Substitutions in a minibinder against an HTH cro/C1-type domain-containing protein

The target, an HTH cro/C1-type domain-containing protein or one domain of it: MIKNNIEVDVKVKCIEHGLTQAQLAEAIGTTGQYVNRIIKKQDGVVNKTFVQMLEVLGYDIELTYVKREG

The starting minibinder, 93 residues long: GLRVLREKLDKLSSSDRRAVLRIARLVAQFRRDAGEPIDEDEVLDVEVLSSGSVVIRSTKRNTSATISKSQLARIGSGASPREAVEAAIALVQ

Predicted structure:
């Protein structure tokens, strides 16, 4: 499984960066509704088959967000 | 944004009030981000438990979030955006 709550992670990052989800969606050329749909579903961000492969191998996945060098 | 019953807010400490209002603002924001119509008649209710925990409720949506005294302090000071987000998500559903 993915151990993160991706929806919470993204919403917190938006707050920390001073952006709404709608502003984030606009910046990447999509809609807030699409962004919201993606972050609410685990298979919207990480391929479900890939997660299953790692589970069979005895691993769960934890996403780490590394700040880009600017 | 989303309204909280004024009588209930007035009974809170200034720190707890800041936490509750921060959560309410996030609820309104997250509903707007999801493309859901915001019901201008929706009002959040607030109950203080004997433990010092606060329960925020939307009777219209049948949702609630319970925030402990220590969480209220962290949310009200701005130290924990994550706990504020988690509480707001519980109310948005």

The site is mostly helical. Target V8, V12 and I15 offer a nonpolar surface among the charged E7, D9 and K11, while target T20, Q21, A22, Q33, N36 and K40 make up a largely polar region. From helix 2 of the starting binder, L26 meets target I15, F30 meets target K11 and D33 meets target Q21. From helix 4, binder R82, V85, E86 and I89 cover the target's E7 to V12 stretch.

All structures and binding effects here are computed rather than measured, and may be mistaken. Each step alters the current lead, meaning the best binder so far, and is judged against it.

Would Q to Y at position 93 make the binder better?

Prediction: Probably not; binding looks about the same. Binder Q93, in the terminal loop, has no steady hold on the target. Tyrosine hydrogen bonds to target E7 and lies against E7 and K40, while binder P81 gains contact with target V12. These additions bring no clear benefit, and the starting design remains the lead.

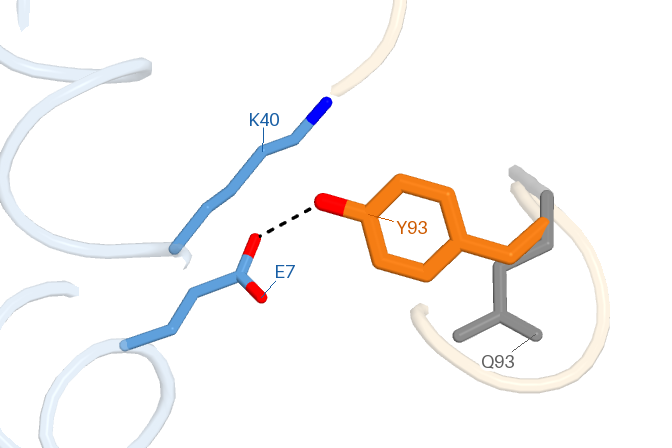
Q to Y at position 93, with the old side chain in gray, the new one in orange and target E7 and K40 in blue. Each close-up shows one of several predicted models, with close polar atoms joined by dashes; the description keeps to bonds found in a majority of the models.

Is the version with L to F at position 26 and A to F at position 34 a better binder than the current lead?

Prediction: No, it is expected to be poorer. In helix 2, binder L26 rests on target I15, and A34 grazes target Q33 and N36. With both phenylalanines, the binder cannot be placed reliably. The rings may crowd the interface, but neither can be blamed separately, and both are dropped.

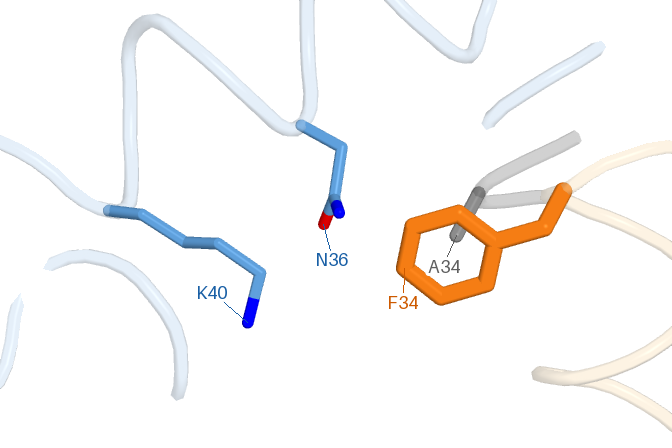
A to F at position 34, with target N36 and K40.

True or false: with V to I at position 85, the binder no longer binds as well as the current lead?

Prediction: True; modelled binding is far weaker. Binder V85, in helix 4, nestles among target V8, K11 and V12, whereas the isoleucine variant finds no dependable binding position. Isoleucine is only one carbon larger, which suggests a snug space. Valine stays.

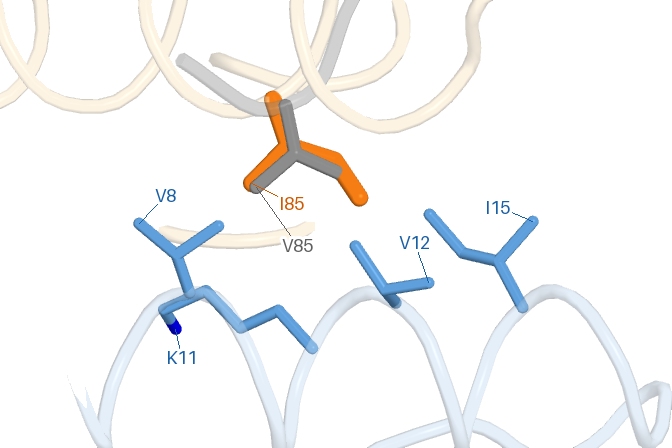
V to I at position 85, with target V8, K11, V12 and I15.

Should L to S at position 26 be a priority when choosing binders to make?

Prediction: No; predicted binding falls. Binder L26 offers target I15 a nonpolar partner, and with serine the arrangement of the complex is uncertain. A small polar side chain may cover I15 poorly or give helix 2 less support. Leucine is retained.

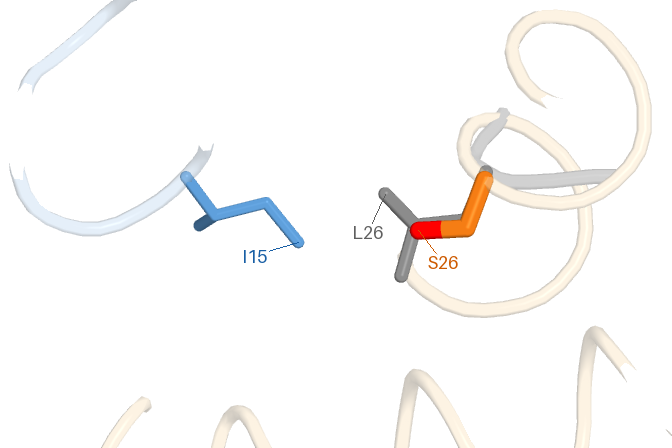
L to S at position 26, with target I15.

Does D to H at position 33 give the target a stronger partner than the current lead?

Prediction: No, a weaker one is expected. Binder D33 sits against target Q21, and the histidine variant has no well-defined fit. The bulkier ring or the lost negative charge could be responsible. The lead is unchanged.

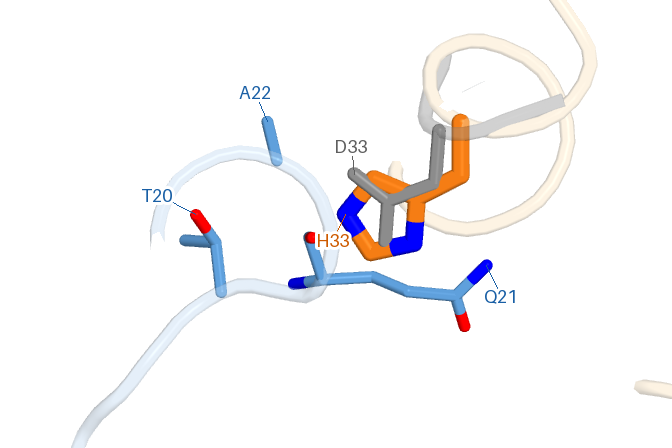
D to H at position 33, with target T20, Q21 and A22.

Is the effect of Q to R at position 29 on affinity enhancing, neutral or detrimental?

Prediction: Neutral, as computed. Binder Q29, in helix 2, only brushes target T20, while arginine hydrogen bonds to the backbone of target L19. The cost of ordering a long side chain and drawing it out of water may cancel the gain. Glutamine stays.

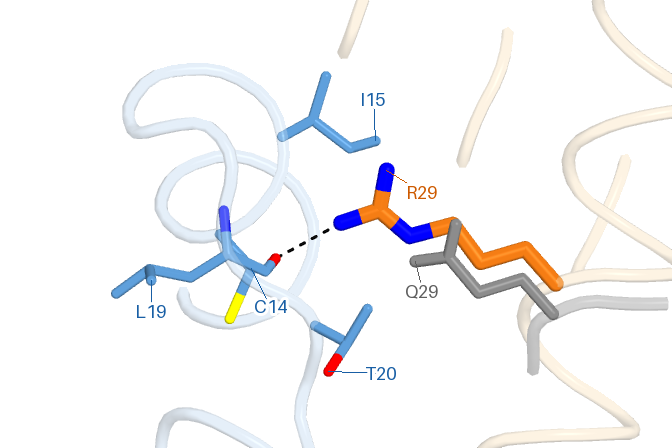
Q to R at position 29, with target C14, I15, L19 and T20.

Would A to M at position 34 together with I to V at position 89 improve the binder?

Prediction: Probably, yes. Where binder A34 hardly reaches target Q33 and N36, methionine lies against N36 and forms a hydrogen bond from its backbone to target Q33. In helix 4, binder V89 keeps isoleucine's contacts with target E7 and K11. Binder D33 now also hydrogen bonds to the backbone of target Q21 and A22, while L26 only skims target I15. A longer, flexible side chain on one helix and a smaller one on the other may let the binder settle more closely, though neither earns the credit alone. Both enter the lead.

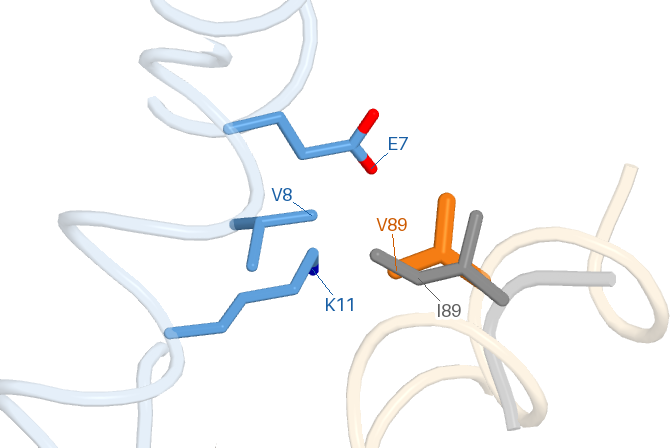
I to V at position 89, with target E7, V8 and K11.

Is a binder with L to G at position 26 and D to T at position 33 better than the current lead?

Prediction: No, it is expected to be far poorer. Binder L26 has only light contact with target I15, but D33 bonds to the backbone of target Q21 and A22. The variant cannot be positioned with confidence. Glycine may loosen helix 2, and threonine may fail to reproduce those bonds. Neither is kept.

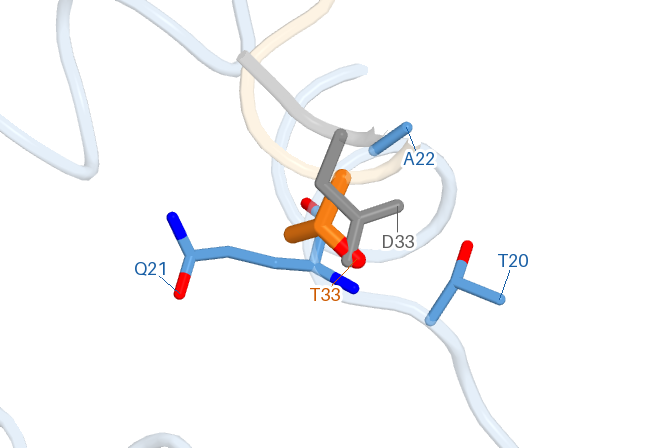
D to T at position 33, with the variant laid onto the earlier design's pose beside target T20, Q21 and A22.

True or false: with D to E at position 33 and R to E at position 82, the binder binds less well than the current lead?

Prediction: True; computed binding drops sharply. Binder D33 holds the backbone of target Q21 and A22, while R82 lies across target V8 and V12 and forms a salt bridge with D9. No reliable complex emerges for the variant. Glutamate may be too long at position 33 and may repel target D9 from position 82. The pair is discarded.

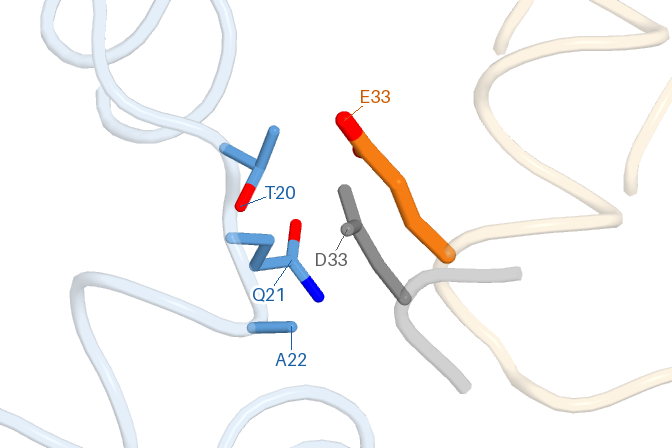
D to E at position 33, with target T20, Q21 and A22.

Does Q to Y at position 93, made in the current lead, deserve priority?

Prediction: Yes; predicted binding rises greatly. Binder Q93 just grazes target E7 and K40. Tyrosine rests against both and hydrogen bonds to target E7 and N36. The N36 bond is absent when this substitution is made in the starting design, so the lead carrying M34 and V89 may position the ring and its hydroxyl better. A substitution's worth can depend on the rest of the binder. Y93 is carried forward.

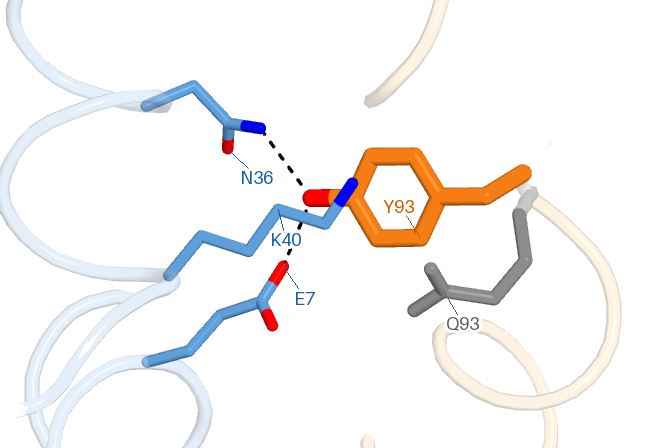
Q to Y at position 93, with target E7, N36 and K40.

Do D to N at position 33 and P to A at position 81 give the target a stronger partner?

Prediction: No, a far weaker one is expected. Binder N33 still touches target Q21 but loses aspartate's bonds to the Q21 and A22 backbone. In helix 4, binder P81 skims target V12 and I15, and alanine skims only V12. Asparagine resembles aspartate in size but is uncharged and a weaker hydrogen bond acceptor. That is a plausible cause, although alanine may contribute. The lead stands.

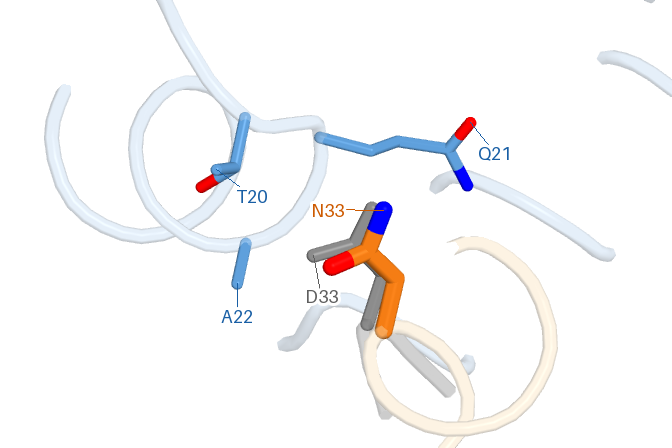
D to N at position 33, with target T20, Q21 and A22.

How does D to Q at position 33 affect affinity: is it enhancing, neutral or detrimental?

Prediction: Strongly detrimental, as modelled. Binder D33 fits against target Q21 and A22 and bonds to their backbone, whereas glutamine leaves the binder's placement unresolved. Being longer and neutral, it probably suits that backbone poorly. Aspartate remains.

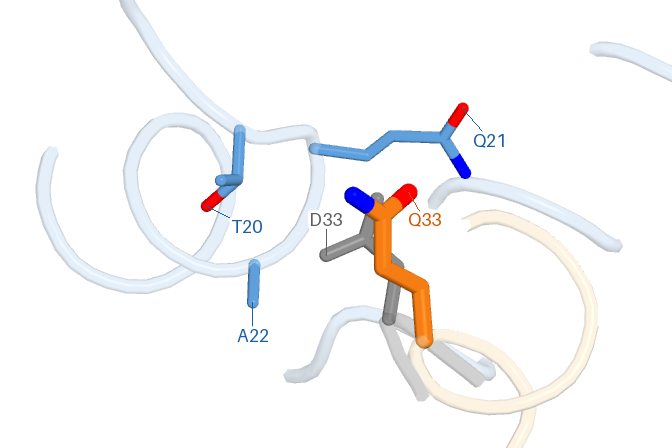
D to Q at position 33, with target T20, Q21 and A22.

Would P to N at position 81 make the binder better?

Prediction: Probably, yes. Binder P81 makes only glancing contact with target V12 and I15, while asparagine settles against I15. That closer fit may help, as may freeing the backbone from proline's ring, though the contacts do not explain why a polar residue suits this spot. N81 joins the lead.

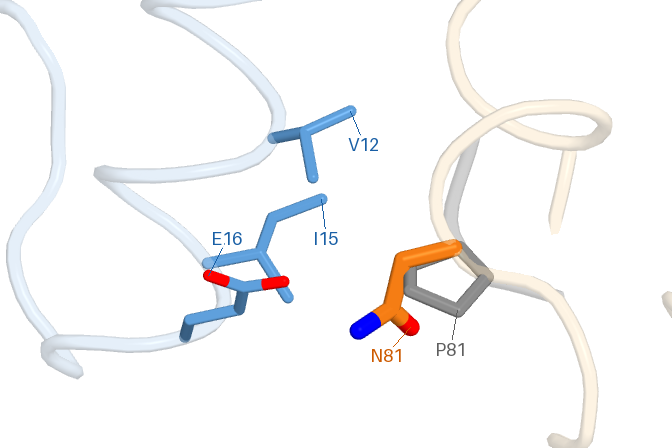
P to N at position 81, with target V12, I15 and E16.

Is the version with only D to T at position 33 better than the current lead?

Prediction: No, it is expected to bind far less well. With threonine in place of binder D33, which bonds to the backbone of target Q21 and A22, there is no trustworthy bound arrangement. Here threonine is harmful by itself, probably because its branched, neutral side chain cannot stand in for a carboxylate. It is set aside.

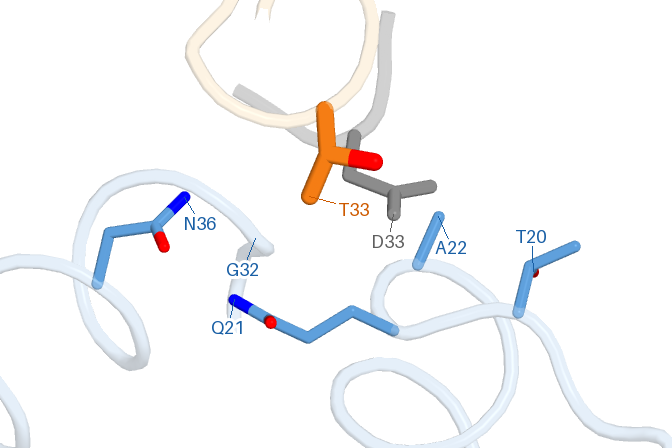
D to T at position 33, with target T20, Q21, A22, G32 and N36.

True or false: with R to E at position 82 and Y to P at position 93, the binder falls short of the current lead?

Prediction: True; modelled binding is much weaker. Binder E82 loses the salt bridge to target D9 and scarcely reaches V8 and V12. Binder P93 gives up the bonds to target E7 and N36 and only brushes K40. A new bond from the backbone of binder V92 to target K40 apparently cannot offset these combined losses. Neither substitution is adopted.

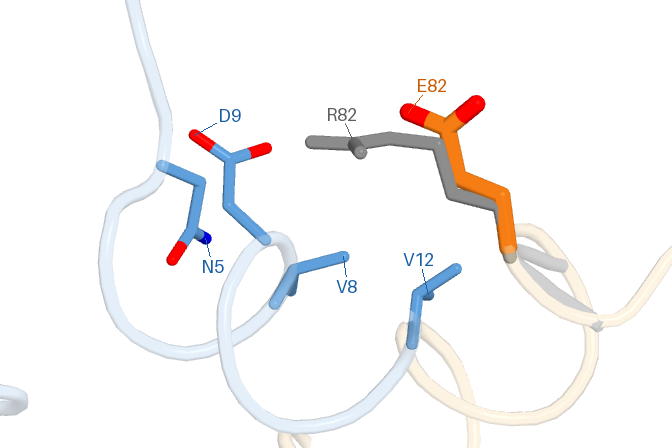
R to E at position 82, with target N5, V8, D9 and V12.

Should M to F at position 34 with R to H at position 82 be a priority?

Prediction: No; predicted binding falls steeply. Binder F34 keeps methionine's contacts and also leans on target Q33. Binder H82 retains target V8 but loses V12 and the D9 salt bridge, and binder D33 loses its bond to target A22. The shorter, mostly neutral histidine is a likely cause, but this step does not isolate it. The lead is unchanged.

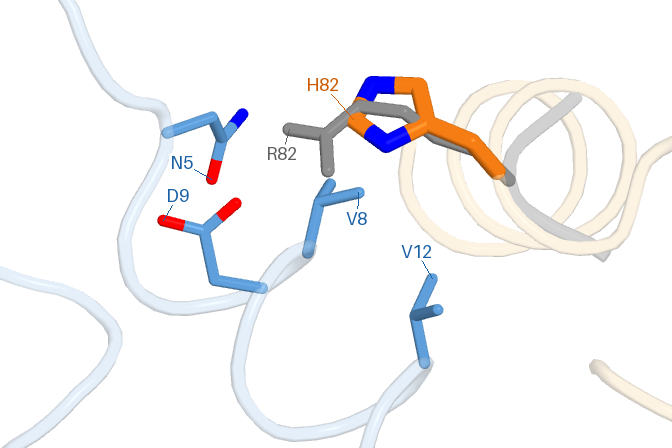
R to H at position 82, with target N5, V8, D9 and V12.

Does R to I at position 82 give the target a stronger partner than the current lead?

Prediction: No, a much weaker one is expected. Like arginine, binder I82 covers target V8 and V12, but it cannot pair with D9. The bond from binder D33 to target A22 also disappears. Nonpolar contact alone seems insufficient, and the salt bridge may help align the wider interface. Arginine stays.

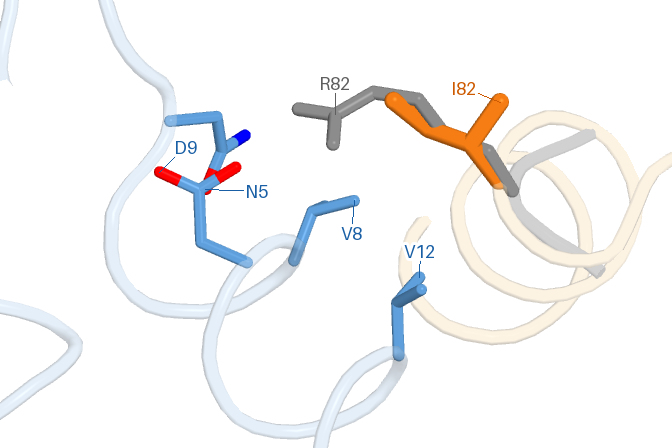
R to I at position 82, with target N5, V8, D9 and V12.

Is E to I at position 86 enhancing, neutral or detrimental for affinity?

Prediction: Detrimental, as computed. Glutamate and isoleucine at this helix 4 position both rest on target V8, so the contacts do not explain the loss. Glutamate is kept.

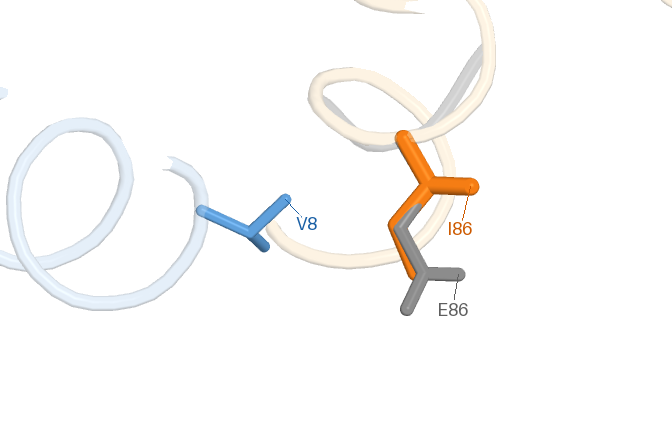
E to I at position 86, with target V8.

The best design overall carries A to M at position 34, P to N at position 81, I to V at position 89 and Q to Y at position 93. It is predicted to bind far better than the starting design, with a confidently modelled interface.

Its sequence: GLRVLREKLDKLSSSDRRAVLRIARLVAQFRRDMGEPIDEDEVLDVEVLSSGSVVIRSTKRNTSATISKSQLARIGSGASNREAVEAAVALVY

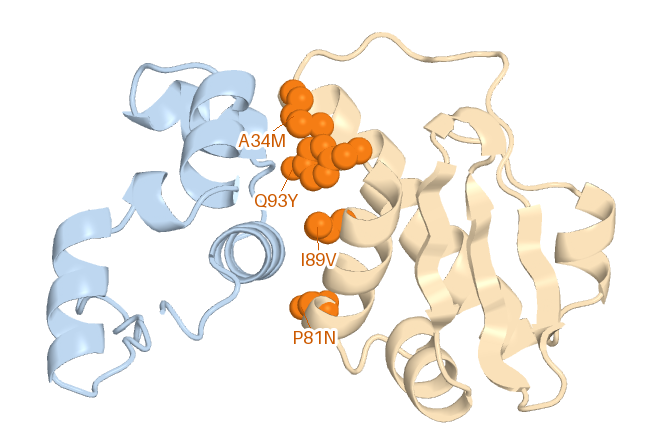
The whole final complex, with the target in pale blue, the binder in pale orange and side chains that differ from the start as orange spheres.

The predictions favor a binder that covers the target's nonpolar patch and anchors itself with well-placed polar groups. Binder position 33 calls for aspartate against the backbone of target Q21 and A22. Position 82 calls for arginine, which spans target V8 and V12 and pairs with D9. Tyrosine at position 93 engages target E7, N36 and K40, and helps once the binder carries M34 and V89, which are favored as a pair.

Around these anchors, the predictions favor a compact valine at position 85, asparagine at 81 beside target I15, leucine over serine at 26 and glutamate over isoleucine at 86. Binder Q29 and F30 add contacts with target T20 and K11 respectively, though F30 is untested. The changes to avoid are replacing binder D33, even with a close relative, removing the positive charge at position 82 and adding bulk at position 85.